Client: What is the starting design, and how does it sit on its target?

Consultant: It is a nanobody against the RQC P-site tRNA stabilizing factor. All the structures and binding effects here come from computation, and none is an experimental measurement.

The target sequence is MRLDKYLKVSRLIKRRTVANEACDAGRVMINGRPAKASADIKPGDSITISFGNREVKVEVLSVQETVRKEEAKEMFRYL

The starting nanobody, numbered sequentially along its chain, is QVQLQESGGGLVQPGGSLTLSCAASGYAISDLTMGWFRQAPGKENEGVAAIIFDDGSTTYADSVKGRFTISRDNAKDTVYLRMNSLKPEDTAIYYCASDLIRVPLGSSYRYWGQGTQVTVSS

In silico complex, binder last:
Amino acid sequence: MRLDKYLKVSRLIKRRTVANEACDAGRVMINGRPAKASADIKPGDSITISFGNREVKVEVLSVQETVRKEEAKEMFRYL
Amino acid sequence: QVQLQESGGGLVQPGGSLTLSCAASGYAISDLTMGWFRQAPGKENEGVAAIIFDDGSTTYADSVKGRFTISRDNAKDTVYLRMNSLKPEDTAIYYCASDLIRVPLGSSYRYWGQGTQVTVSS
């Protein structure tokens, strides 16, 4: 699944355009490496999203094209 | 940039109720994680409640579950914290905070208001 789509579907970021902008700004990493919005994401990957000098880190648990909003929080766990 | 302004703080007796408001500007609150935090004198900042984007997801600290309710009015870009059954240990400065990312209640948020004092005392 594309990284920007995953961020939107998992509801880590509400809007796909915001997810895309974060990737373009170098604020998103997969497994410790900066990632493009088009990068492929799979279960077991770690995603780091930066807030200035702080980070939010998650493990990808599942990738699904369509999920109910109540189930989106189950697609990842905070690290 | 998101700008946040709290209101509705004050002095209230134990067992009383109070509702805080947080007006947001810069982004629609339906696109934001919105949260309430509090800091009592000499204590660390504590996440109280959060409401995520427009999907109705809410989270509460265990210390306030069943007593506090977070809600919003998207048309007014305003988030509320209704506080019932207030206790002296709820005395703190209450901050509205927000982020563009879904963040857990125990994490720091990117944008912060200036705070409003709530005092629960006989």

In CDR1, Asp31 forms a salt bridge with target Arg15. In CDR2, Phe53 lies along the target loop from Arg11 to Lys14, while Asp54 and Asp55 pair with target Lys14 and Arg11. In CDR3, Ile101 rests against target Ile13, Ile49 and Phe51, Arg102 hydrogen-bonds to target Leu12 and Tyr78, and Pro104 sits on that tyrosine.

Client: I'll call the best design so far the parent. What does Asp99 to Ser do?

Consultant: Asp99, in CDR3, only grazes target Phe51. The substitution is predicted to weaken binding, and no reliable pose emerges. So faint a contact doesn't explain the loss.

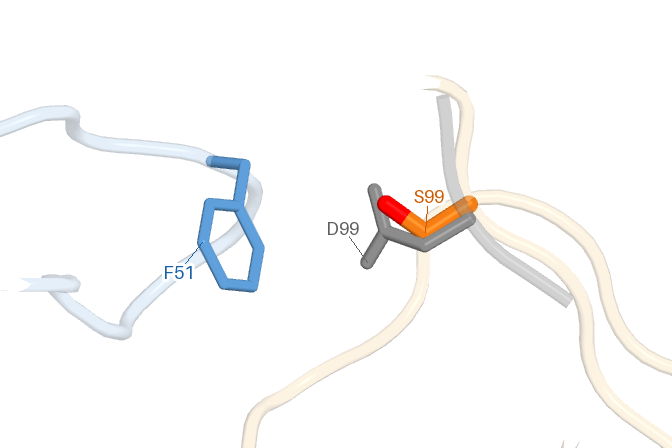
Asp99 to Ser near target Phe51, with the old side chain gray, the new one orange and target residues blue. Throughout, dashed lines are the polar contacts of just the one model drawn; the text counts only contacts that most of the models share.

Client: And next door, Leu100 to Ile?

Consultant: Leu100 brushes target Leu12, Ile13 and Lys14. Predicted binding is about the same, so the parent stays. Isoleucine settles against target Val18, apparently an even trade.

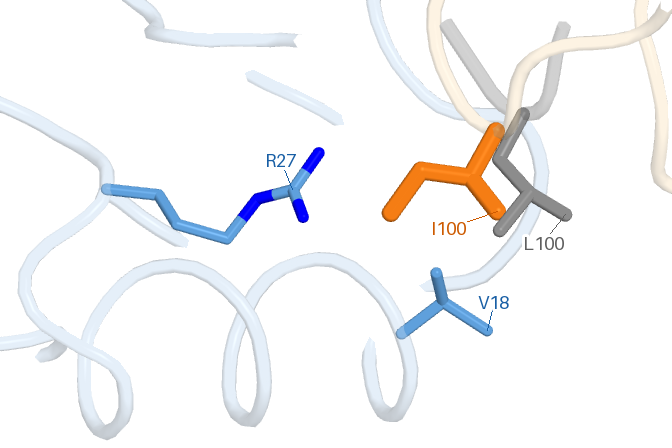
Leu100 to Ile, with target Val18 and Arg27.

Client: What about Leu100 to Phe?

Consultant: This replaces the same lightly engaged leucine with a ring. The calculation shows no real preference, and leucine stays. Phenylalanine also meets target Val18, suggesting room for various hydrophobic shapes.

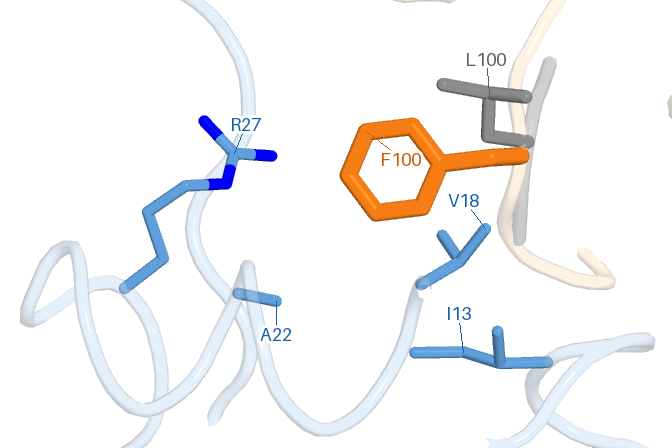
Leu100 to Phe, with target Ile13, Val18, Ala22 and Arg27.

Client: How does Pro104 to Met fare?

Consultant: Pro104 sits on target Tyr78. This design is disfavored by the calculation and has no dependable pose. Proline may both stiffen CDR3 and fit the aromatic ring better than a flexible chain.

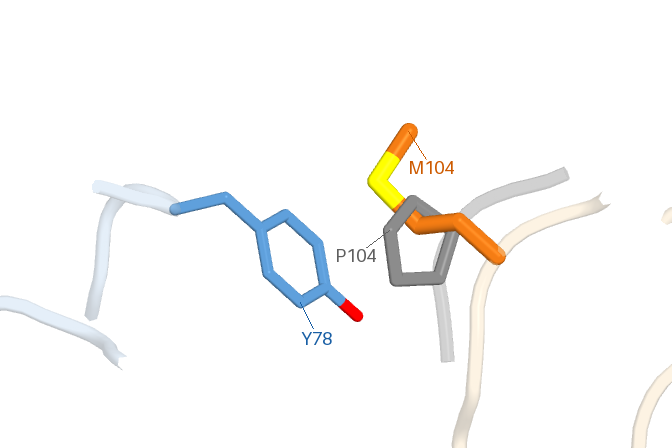
Pro104 to Met beside target Tyr78.

Client: Suppose Val103 to Leu comes with Arg110 to Met?

Consultant: In CDR3, Val103 barely reaches target Val56 and Tyr78, and Arg110 has no steady partner. The pair is predicted to strengthen binding and becomes the parent. Leu103 now meets target Val56 and Met110 covers target Phe51, while Ile101 takes up target Leu12 and Phe53 leaves it. Fuller hydrophobic coverage probably helps, though neither substitution is isolated.

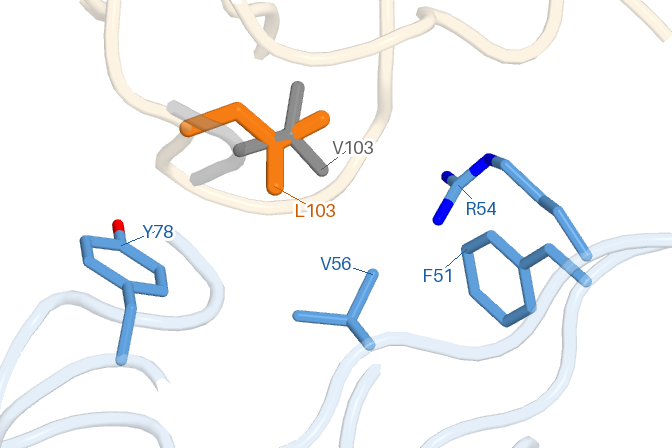
Val103 to Leu, with target Phe51, Arg54, Val56 and Tyr78.

Client: What happens with Asp55 to Arg?

Consultant: Asp55 has a salt bridge to target Arg11 and a backbone hydrogen bond with target Lys69. The design is predicted to bind more weakly. Both links go, and Leu100 loses a contact it has in the parent with target Phe51. Arginine puts positive charge beside target Lys69, so repulsion likely replaces attraction.

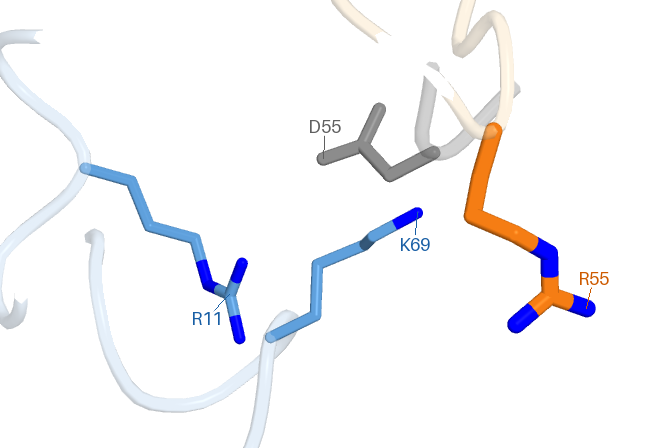
Asp55 to Arg, with target Arg11 and Lys69.

Client: In CDR1, what about Ser30 to Glu with Asp31 to Glu?

Consultant: Ser30 skims target Lys14, while Asp31 touches that lysine and pairs with target Arg15. The calculation strongly disfavors the combination, and the pose becomes uncertain. Complementary charge is apparently not enough; the longer side chains may fit poorly, but either could be responsible.

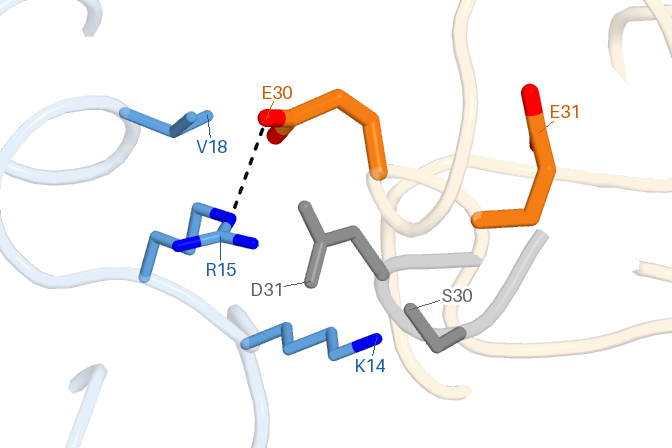
Ser30 to Glu and Asp31 to Glu, with target Lys14, Arg15 and Val18.

Client: And Met110 to Leu?

Consultant: Met110 lies against target Phe51. Leucine is favored by the calculation and is carried forward. It has the same partner, so the contacts don't explain the gain, though a less flexible side chain may cost less to hold in place.

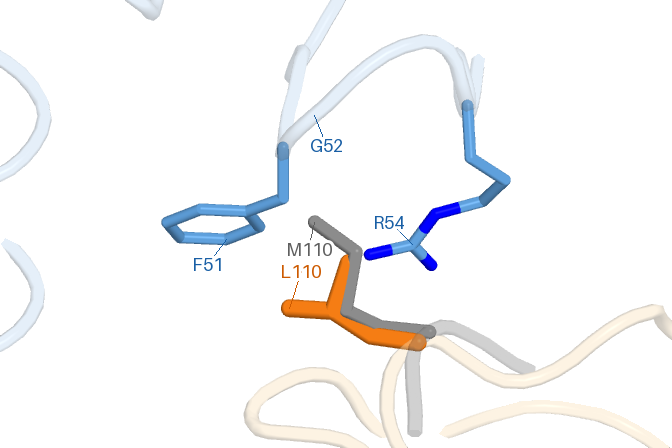
Met110 to Leu, with target Phe51, Gly52 and Arg54.

Client: What does Leu103 to Phe do alongside Pro104 to Ser?

Consultant: The old residues rest on target Val56 and Tyr78, respectively. Predicted binding is far weaker, with no trustworthy pose. The ring may crowd the site, or CDR3 may miss its proline, as it seems to with methionine there.

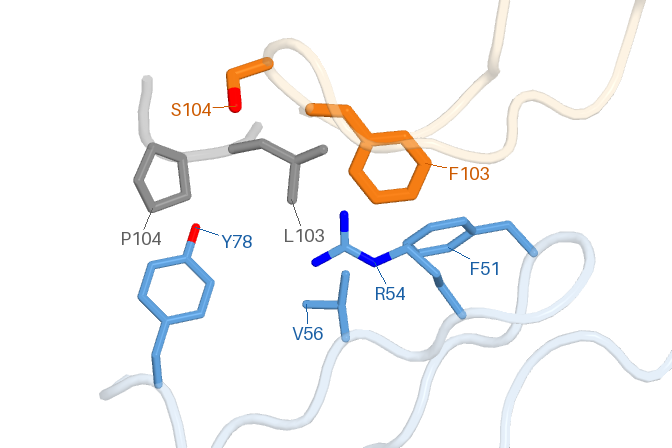
Leu103 to Phe and Pro104 to Ser, with target Phe51, Arg54, Val56 and Tyr78.

Client: How about Ser57 to Asp with Leu100 to Ile?

Consultant: Ser57, in CDR2, has no lasting contact, and Leu100 touches target Phe51 in this parent. The design is predicted to bind more tightly, so both substitutions stay. Ile100 keeps that contact, and Asp57 forms a salt bridge with target Lys73, which Arg102 now also touches despite their like charges. The salt bridge is a plausible cause, since Ile100 alone is neutral in the starting design, but Asp57 is not tested separately.

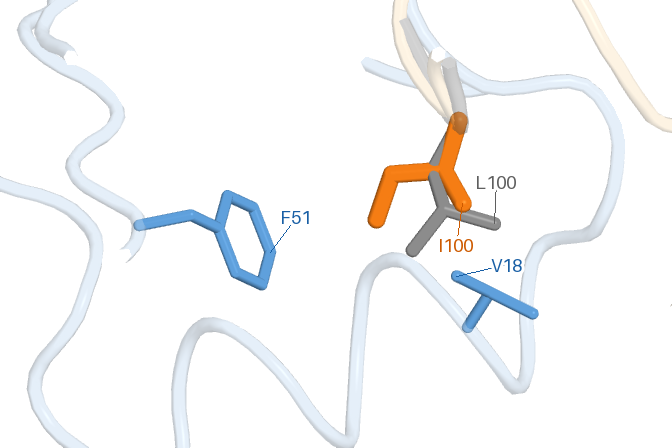
Leu100 to Ile, with target Val18 and Phe51.

Client: What comes of Ser30 to Asp with Asp54 to Glu?

Consultant: Ser30 hardly touches target Lys14, and Asp54 forms a salt bridge with it. Together they are predicted to weaken binding. Asp30 remains marginal, while Glu54 keeps the bridge and lies against the lysine, so the contacts offer no clear reason.

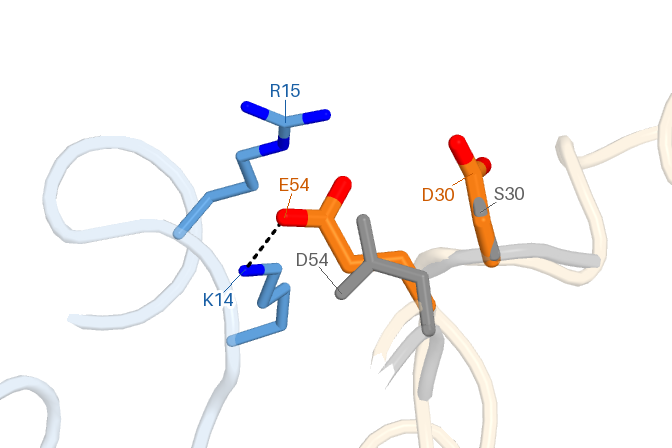
Ser30 to Asp and Asp54 to Glu, with target Lys14 and Arg15.

Client: And Tyr27 to Val with Arg102 to Trp?

Consultant: Tyr27, in CDR1, grazes target Val18. Arg102 touches target Arg11, Leu12 and Lys73, with backbone hydrogen bonds to target Leu12 and Tyr78. The pair is disfavored by the calculation. Trp102 keeps those bonds, removes the like charge and adds target Ala72 and Phe76, while Val27 has no steady contact. More contact need not mean tighter predicted binding, although the cost could lie with either substitution.

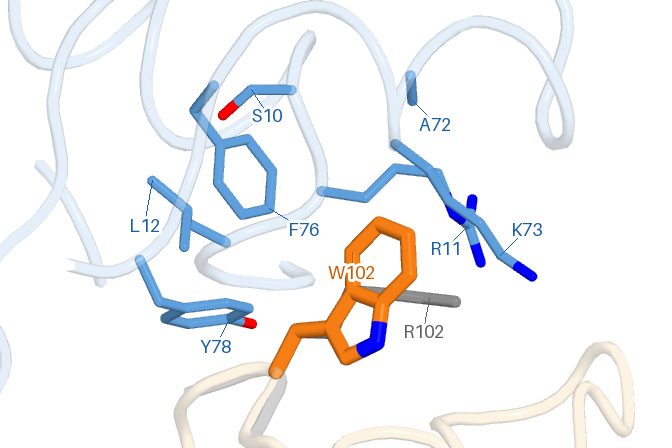
Arg102 to Trp, with target Arg11, Leu12, Ala72, Lys73, Phe76 and Tyr78.

Client: What about Phe53 to Val?

Consultant: Phe53 lies on target Ile13 and Lys14. With valine, the nanobody is predicted to bind much more weakly. Val53 makes no steady contact, and Arg102 comes off target Lys73. Valine is probably too short to reach the loop that the ring covers.

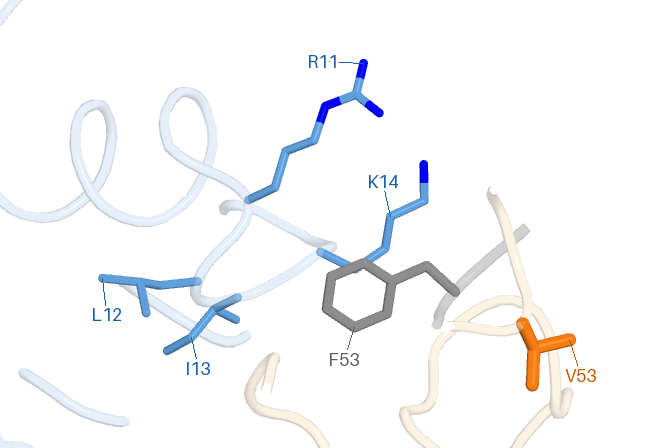
Phe53 to Val, with target Arg11, Leu12, Ile13 and Lys14.

Client: How does Asp57 to Asn with Ile101 to Pro turn out?

Consultant: Asp57 pairs with target Lys73, and Ile101 nestles among target Leu12, Ile49, Phe51 and Val56. This is predicted to weaken binding greatly, leaving no convincing pose. Asparagine lacks the charge, and proline shortens the hydrophobic side chain and constrains the backbone; either or both may matter.

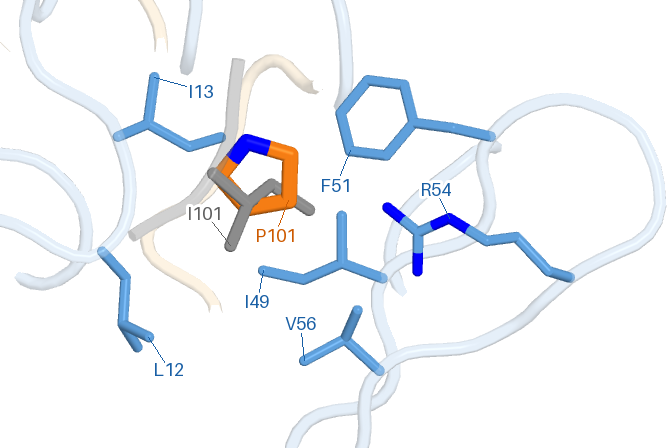
Ile101 to Pro, with target Leu12, Ile13, Ile49, Phe51, Arg54 and Val56.

Client: And Asp99 to Gln with Ile101 to Leu?

Consultant: In this parent Asp99 has a salt bridge to target Arg54, and Ile101 occupies that same hydrophobic patch. The design is strongly disfavored by the calculation. Gln99 lies on target Phe51 without the bridge, while Leu101 loses target Leu12 and Phe51 and gains Ile13. Lost charge and altered branching could both contribute.

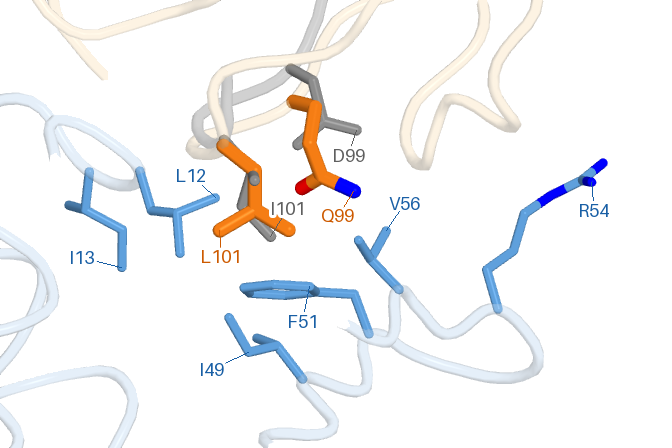
Asp99 to Gln and Ile101 to Leu, with target Leu12, Ile13, Ile49, Phe51, Arg54 and Val56.

Client: What does Ser108 to Glu do?

Consultant: Ser108, in CDR3, makes only glancing contact with target Arg54. Glutamate is predicted to strengthen binding and joins the parent. It lies against that arginine and makes a backbone hydrogen bond with it. Its negative charge may help too, although no salt bridge appears.

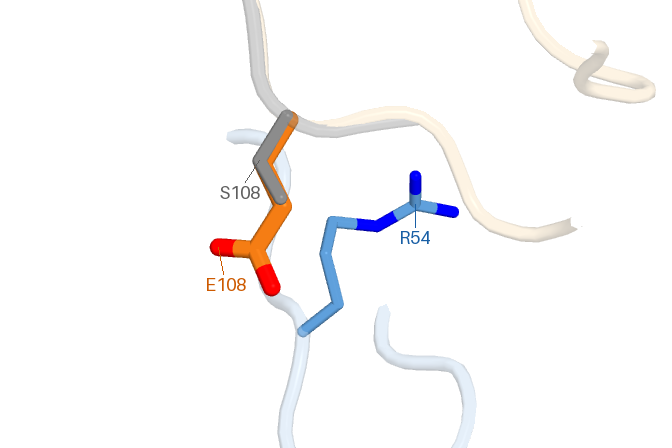
Ser108 to Glu beside target Arg54.

Client: And Glu108 to Trp?

Consultant: Glu108 has that close contact and hydrogen bond with target Arg54. The calculation disfavors tryptophan, so glutamate stays. The ring still touches the arginine, but the hydrogen bond goes, as does the bridge from Asp55 to target Arg11. Bulk seems a poor replacement for the polar interaction.

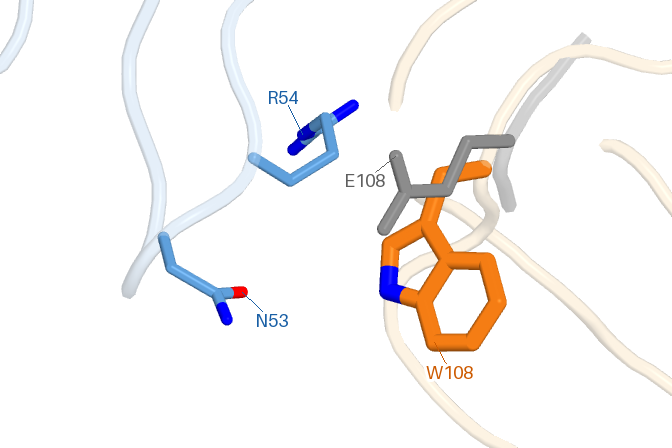
Glu108 to Trp, with target Asn53 and Arg54.

Client: Which design is best overall?

Consultant: The one combining Ser57 to Asp, Leu100 to Ile, Val103 to Leu, Ser108 to Glu and Arg110 to Leu. It is predicted to bind far more tightly than the start, with a confidently modelled interface.

Its sequence is QVQLQESGGGLVQPGGSLTLSCAASGYAISDLTMGWFRQAPGKENEGVAAIIFDDGDTTYADSVKGRFTISRDNAKDTVYLRMNSLKPEDTAIYYCASDIIRLPLGSEYLYWGQGTQVTVSS

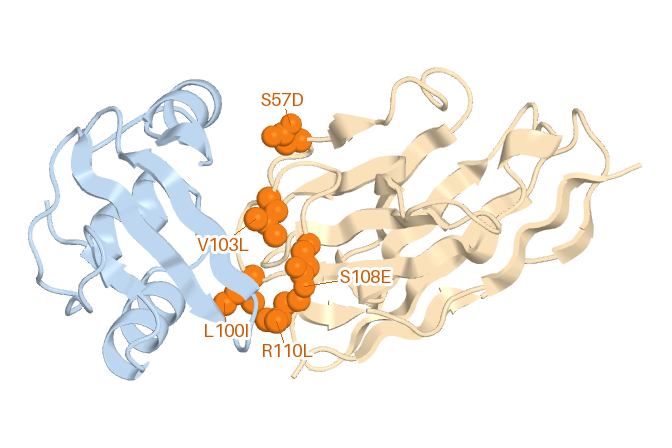
The final complex, with the target pale blue, the binder pale orange and side chains that differ from the start as orange spheres.

Client: So what does this target want from a binder?

Consultant: The predictions favor a hydrophobic CDR3 surface flanked by acidic residues. Ile101 fits among target Leu12, Ile49, Phe51 and Val56, supported by Leu103 on target Val56 and by Ile100 and Leu110 on target Phe51. Position 100 appears tolerant of different hydrophobic shapes. Phe53 supplies a ring for target Ile13 and Lys14, Pro104 meets target Tyr78, and Arg102 bonds backbone to backbone with target Leu12.

Around these, the binder's Asp31, Asp54, Asp55, Asp57 and Asp99 pair with target Arg15, Lys14, Arg11, Lys73 and Arg54, respectively, and Glu108 also engages target Arg54.

The calculations argue against positive charge at 55, a small side chain at 53, tryptophan at 108, and giving up Asp99 or Pro104. Even conservative swaps at 31, 54 and 101 call for caution, though that evidence comes only from paired substitutions.